Biochemist: The target is the Pseudomonas antitoxin Xre/MbcA/ParS-like toxin-binding domain-containing protein: MPTAKVPRLTGLKKVAGKPVDLLVNGQNIGDDALLIIRLTEEGFELRDVVNMLSTSEMYLREDMVRRITGKSVRTVRRLMKEGKPVRLDPQQSVVAYQYALVLEMATRAFAGQSRAEAWMQKPSPYLSGHVPLEFIRHPLGFQMVEQYLWQIMSGVYP

The starting nanobody, numbered sequentially, is: QVQLQESGGGLVQPGGSLRLSCAASGGTIAGSRMSWVRQAPGEGREWVSSISGIGGTTFYADSVKGRFTIARDNVKNTLYLLMDSLKSDDTAVYYCAKLSYSVGEGWSIHWGQGTQVTVSS

Structural biologist: Every structure and effect here is predicted, and none is measured.

Biochemist: In the nanobody's CDR3, Val103 grazes the target around Gly26 and Asn28. Does V103P reduce binding?

Structural biologist: Yes, predicted binding drops, so valine stays. Proline rests against Asn28 but may constrain CDR3 unfavorably.

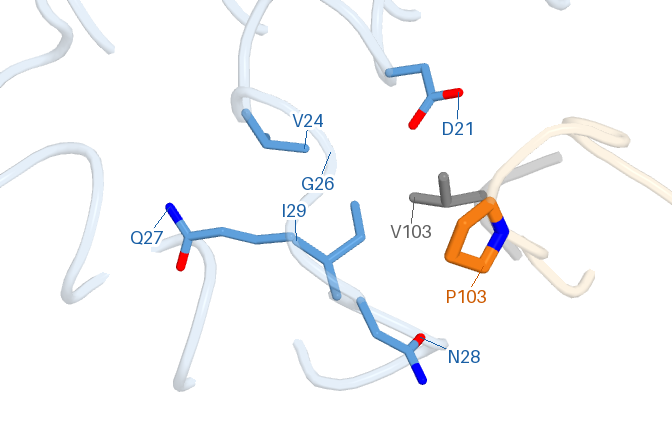
V103P near target Gly26 and Asn28, with the old side chain gray, the new orange and target residues blue. These views use one predicted model apiece and draw its polar contacts as dashes; the text goes by what most predictions agree on, which may be fewer bonds.

Biochemist: Tyr101 contacts target Val20 and Ile29 and hydrogen-bonds to Glu104 and, through its backbone, Asp31. Should Y101W go into affinity maturation?

Structural biologist: No; it seems to undermine modelled binding. Tryptophan adds target Asp21 and Gly30 but loses the Asp31 bond, perhaps because its bulk displaces the backbone.

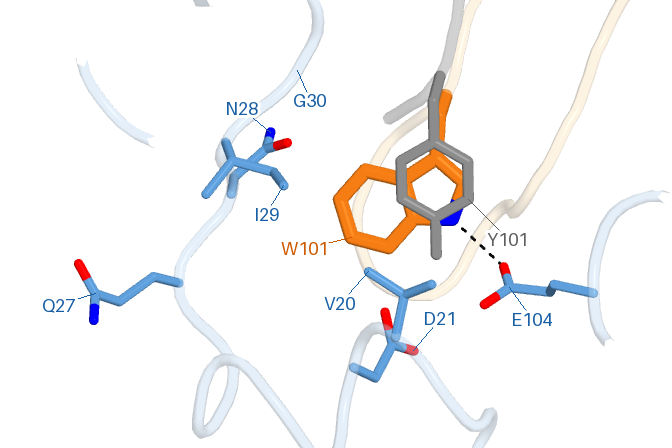
Y101W near target Val20, Asp21 and Glu104.

Biochemist: Trp107 lies against target Leu101, Met105 and Met153. Would the W107F mutant outcompete the parent sequence?

Structural biologist: Yes, it is predicted to, and becomes the parent sequence. Phenylalanine keeps those contacts and adds target Glu104, suggesting that a smaller ring fits these helices better.

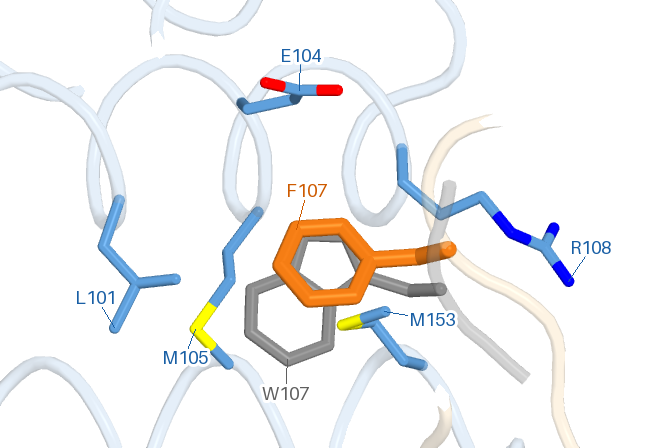
W107F near target Leu101, Glu104, Met105 and Met153.

Biochemist: Ala30 in CDR1 just brushes target Asp31. Does A30I reduce binding?

Structural biologist: No, predicted binding holds, though alanine stays. Isoleucine only skims target Asp31 and Ala33, probably burying little surface.

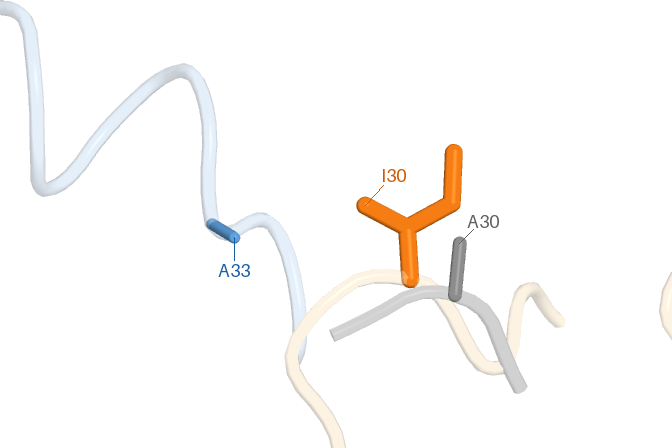
A30I near target Ala33.

Biochemist: Tyr101 now hydrogen-bonds to target Asp21 as well as Glu104. Should Y101F go into maturation?

Structural biologist: It is optional; computed binding seems unaffected, and tyrosine remains. Phenylalanine loses those bonds but preserves the packing, so the ring apparently matters more than the hydroxyl.

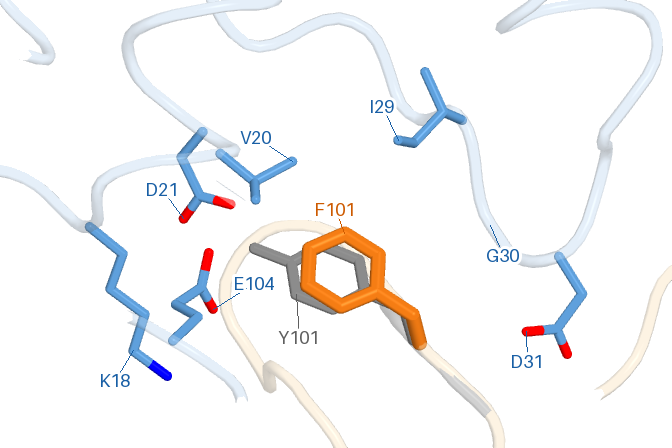
Y101F near target Val20, Ile29 and Glu104.

Biochemist: The nanobody's Gly31 scarcely reaches target Asp31 and Ala33. Would G31V outcompete the parent sequence?

Structural biologist: Plausibly not; the predictions look evenly matched, so glycine stays. Valine meets Ala33, a hydrophobic contact perhaps too small to matter.

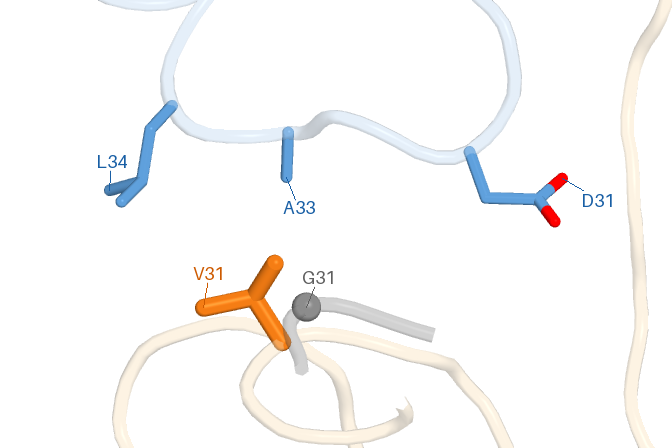
G31V near target Asp31 and Ala33.

Biochemist: Ser100 in CDR3 hydrogen-bonds to target Asp31. Does S100H reduce binding?

Structural biologist: No, binding is expected to hold, and serine is retained. Histidine leans on Asp31 and also bonds to it, so either polar side chain seems adequate.

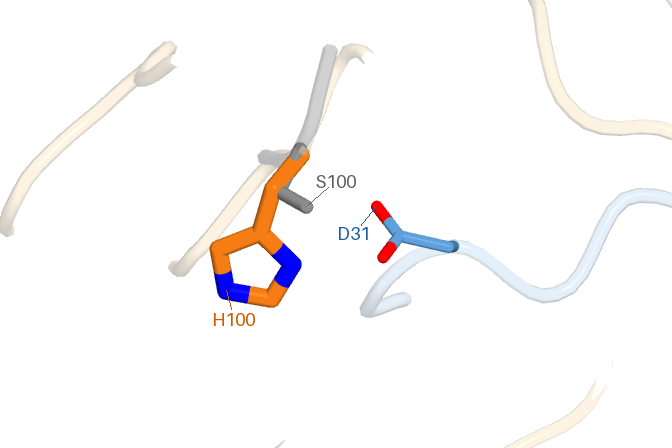
S100H near target Asp31.

Biochemist: Gly104's backbone hydrogen-bonds to target Asp21. Should G104D go into maturation?

Structural biologist: No; it appears to weaken predicted binding. The backbone bonds to target Lys18 instead. The cost may come from placing negative charge near Asp21, or from losing glycine's flexibility.

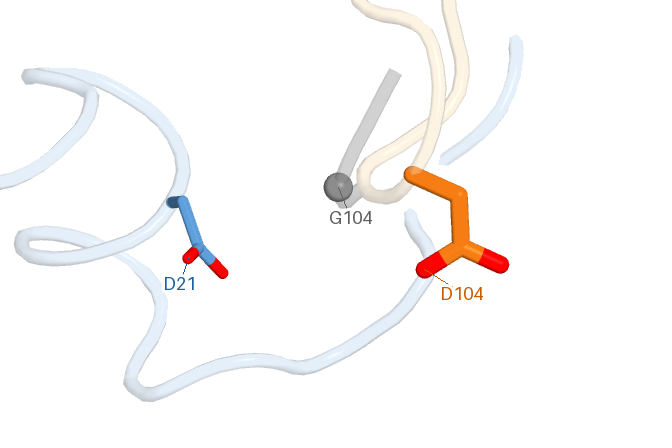
G104D near target Asp21.

Biochemist: Tyr101's ring sits against target Val20, Ile29 and Glu104. Would Y101D outcompete the parent sequence?

Structural biologist: No, it is predicted to lose by a wide margin. Aspartate gives up the packing and hydrogen bonds, and its negative charge probably repels nearby Glu104.

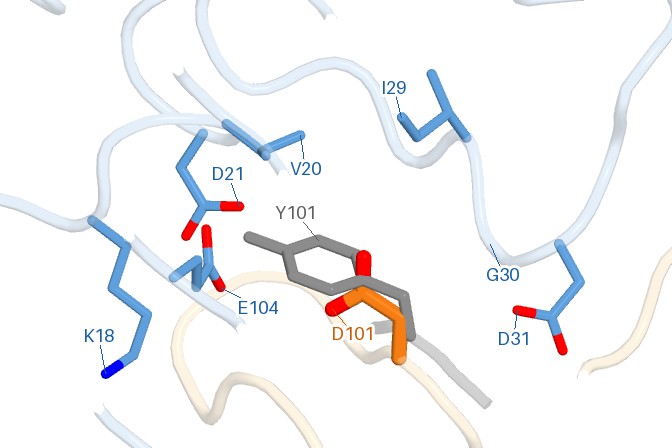
Y101D near target Val20, Ile29 and Glu104.

Biochemist: Ser32 in CDR1 grazes target Asp31. Does S32N reduce binding?

Structural biologist: No, modelled binding holds, and serine stays. Asparagine hardly engages Asp31 either, suggesting a peripheral position.

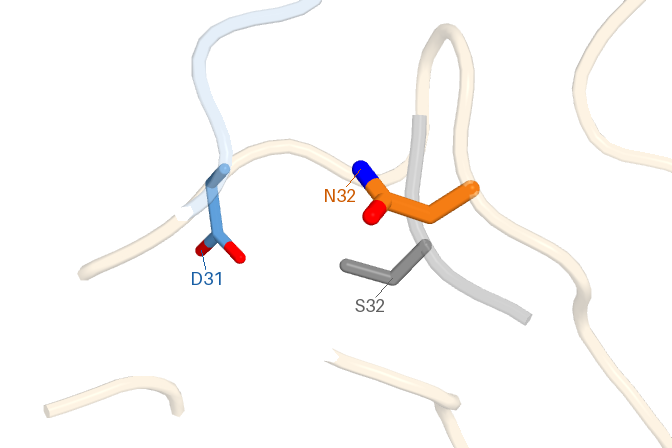
S32N near target Asp31.

Biochemist: Val103 now rests against target Asp21, Gly26 and Asn28. Should V103R go into maturation?

Structural biologist: Yes; it seems to boost predicted binding, and joins the parent sequence. Arginine contacts Gly26 and Asn28 and hydrogen-bonds to Gly26's backbone. Its reach and positive charge probably suit this polar patch beside Asp21.

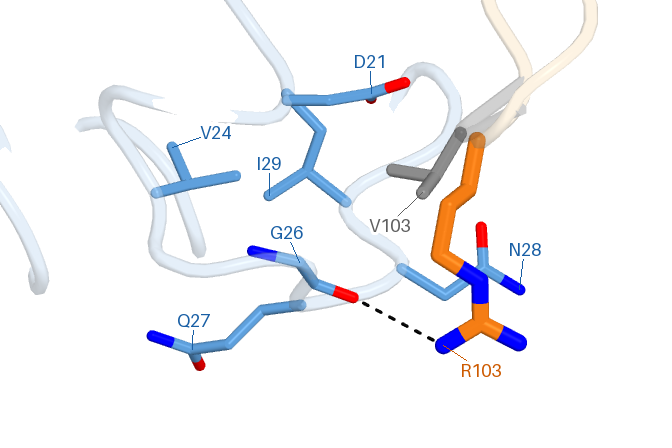
V103R near target Asp21, Gly26 and Asn28.

Biochemist: Thr57 in CDR2 bonds to target Gln143, and Leu99 in CDR3 contacts target Trp150 and Met153. Arg103 and Gly104 bond to target Gly26 and Asp21, respectively. Would a mutant combining T57F, L99A, R103Y and G104S outcompete the parent sequence?

Structural biologist: No, its predicted binding is far weaker. Phe57 reaches target Leu140, Ala99 almost loses Trp150, Tyr103 lacks the Gly26 bond, and Ser104's backbone bonds to target Lys18. Lost leucine packing is a plausible cause, but no single mutation can be blamed.

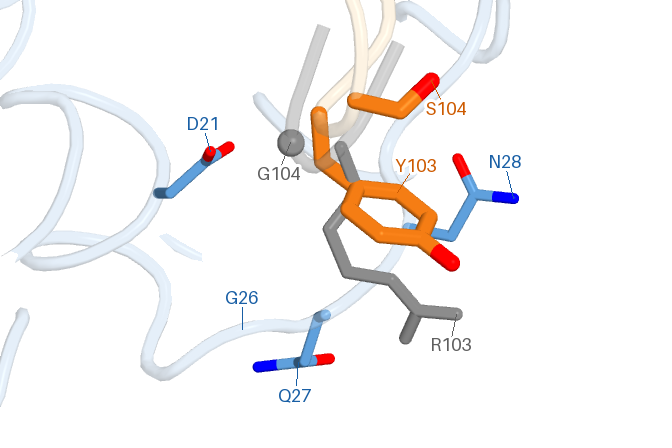
R103Y and G104S near target Asp21, Gly26 and Asn28.

Biochemist: Ala30 still only brushes target Asp31. Does A30I reduce binding with Arg103 present?

Structural biologist: No, computed binding holds, and alanine again stays. Isoleucine remains at the fringe of Asp31, apparently contributing little.

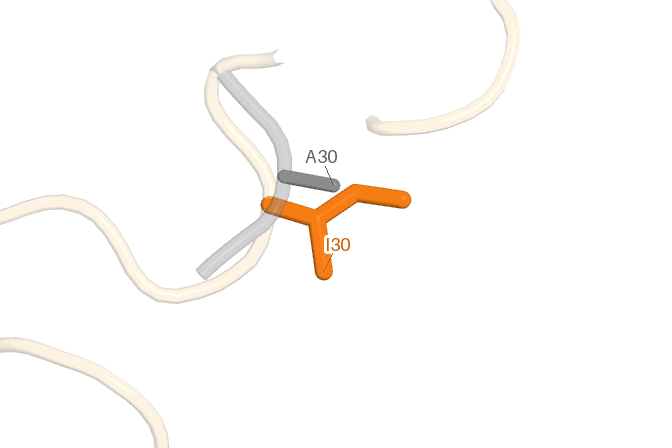
A30I, with no target residue close enough to draw.

Biochemist: Ile54 in CDR2 touches target Ala33. Should I54V go into maturation?

Structural biologist: It is optional; predicted binding seems unchanged, so isoleucine remains. Valine also touches Ala33, suggesting the extra carbon is dispensable.

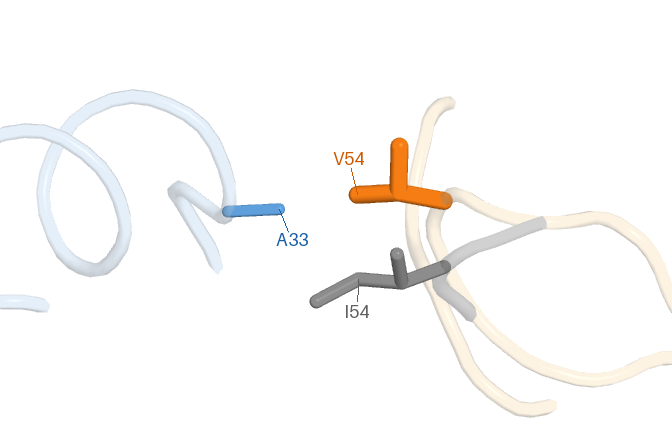
I54V near target Ala33.

Biochemist: Glu105 in CDR3 makes glancing contact with target Lys18. Would E105D outcompete the parent sequence?

Structural biologist: Plausibly not; they are predicted to be evenly matched, and glutamate stays. Aspartate keeps the charge and the marginal contact, which probably explains the tie.

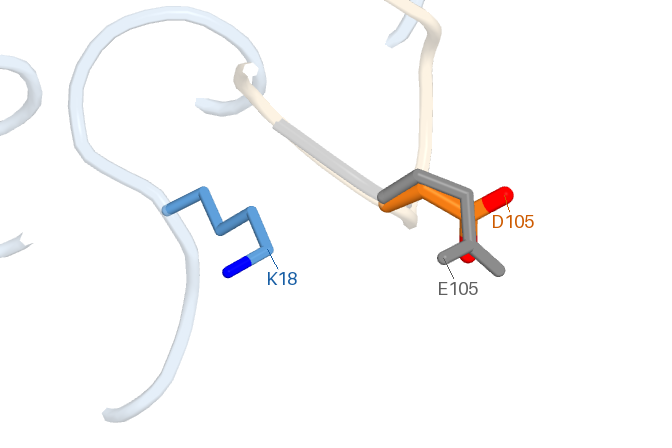
E105D near target Lys18.

Biochemist: Ile54 touches target Ala33 and Thr57 bonds to target Gln143, while Ala30 and Glu105 skim target Asp31 and Lys18. Does combining A30I, I54F, T57I and E105D reduce binding?

Structural biologist: No, it increases predicted binding, and this mutant becomes the parent sequence. Phe54 spans target Ala33 and Ile37, while Ile57 gives up the hydrogen bond and lies against target Leu140 and Gln143. Ile30 and Asp105 remain peripheral and were neutral alone. Broader hydrophobic contact from CDR2 is therefore a likely reason, though the gain belongs to the combination.

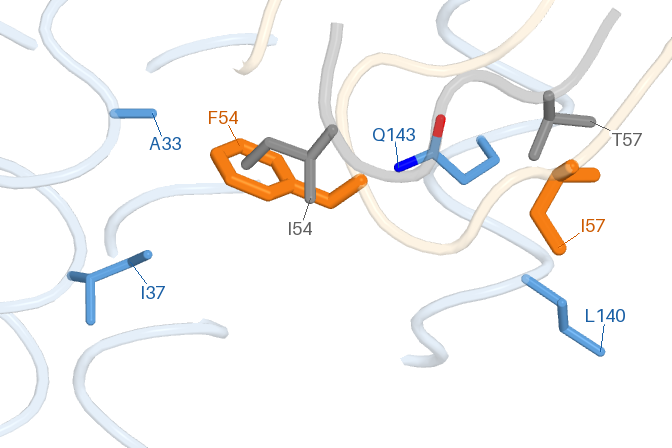
I54F and T57I near target Ala33, Ile37, Leu140 and Gln143.

Biochemist: Leu99 now nestles against target Met105, Glu146 and Trp150. Should L99S go into maturation?

Structural biologist: No; it seems to undermine modelled binding severely. Serine hydrogen-bonds to Trp150, but that probably cannot replace leucine's hydrophobic bulk.

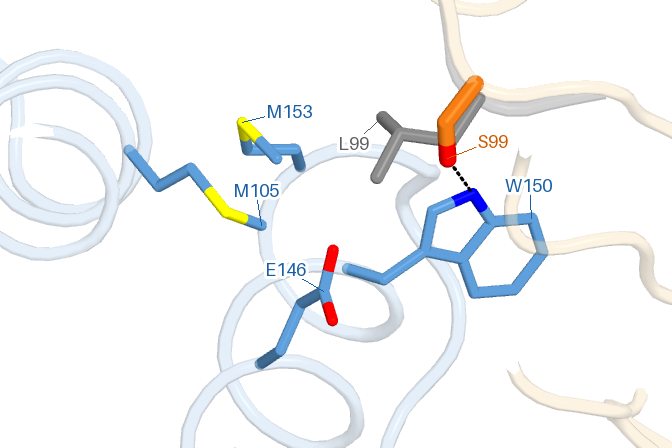
L99S near target Met105, Glu146 and Trp150.

Biochemist: Which design is best overall?

Structural biologist: The one carrying A30I, I54F, T57I, V103R, E105D and W107F. It has a confidently modelled interface and is predicted to bind far better than the start: QVQLQESGGGLVQPGGSLRLSCAASGGTIIGSRMSWVRQAPGEGREWVSSISGFGGITFYADSVKGRFTIARDNVKNTLYLLMDSLKSDDTAVYYCAKLSYSRGDGFSIHWGQGTQVTVSS

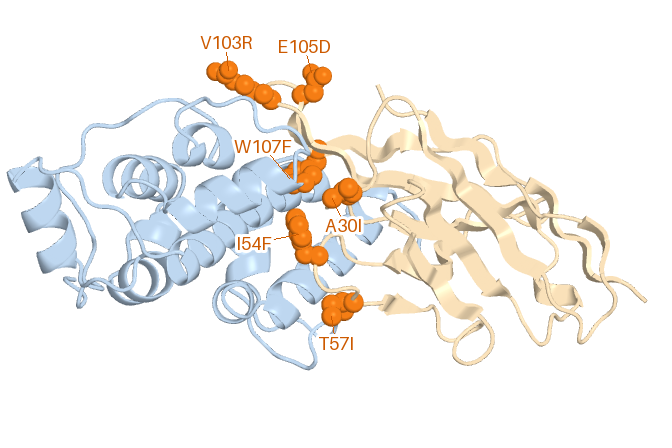
The final complex, with the target pale blue, the nanobody pale orange and mutated side chains as orange spheres.

Biochemist: What does this target want from a binder?

Structural biologist: The predictions favor hydrophobic anchors in CDR3: leucine at 99 against target Trp150, tyrosine or phenylalanine at 101 against target Val20 and Glu104, and phenylalanine at 107 against target Leu101, Met105 and Met153. They also favor glycine at 104 and arginine at 103, which forms a salt bridge with target Asp21 in the final model. In CDR2, Phe54 and Ile57 are favored as part of a combination.

Other modelled contacts are untested by mutation. The nanobody's Arg33 and Lys98 form salt bridges with target Glu146 and Asp31, and its framework Trp47 lies against target Trp150 and Val156.

Nanobody positions 30, 31, 32, 100 and 105 tolerate the single mutations tried without predicted gain. The predictions argue against a small polar residue at 99, tryptophan at 101, proline at 103, and aspartate at 101 or 104, close to the target's own acidic side chains.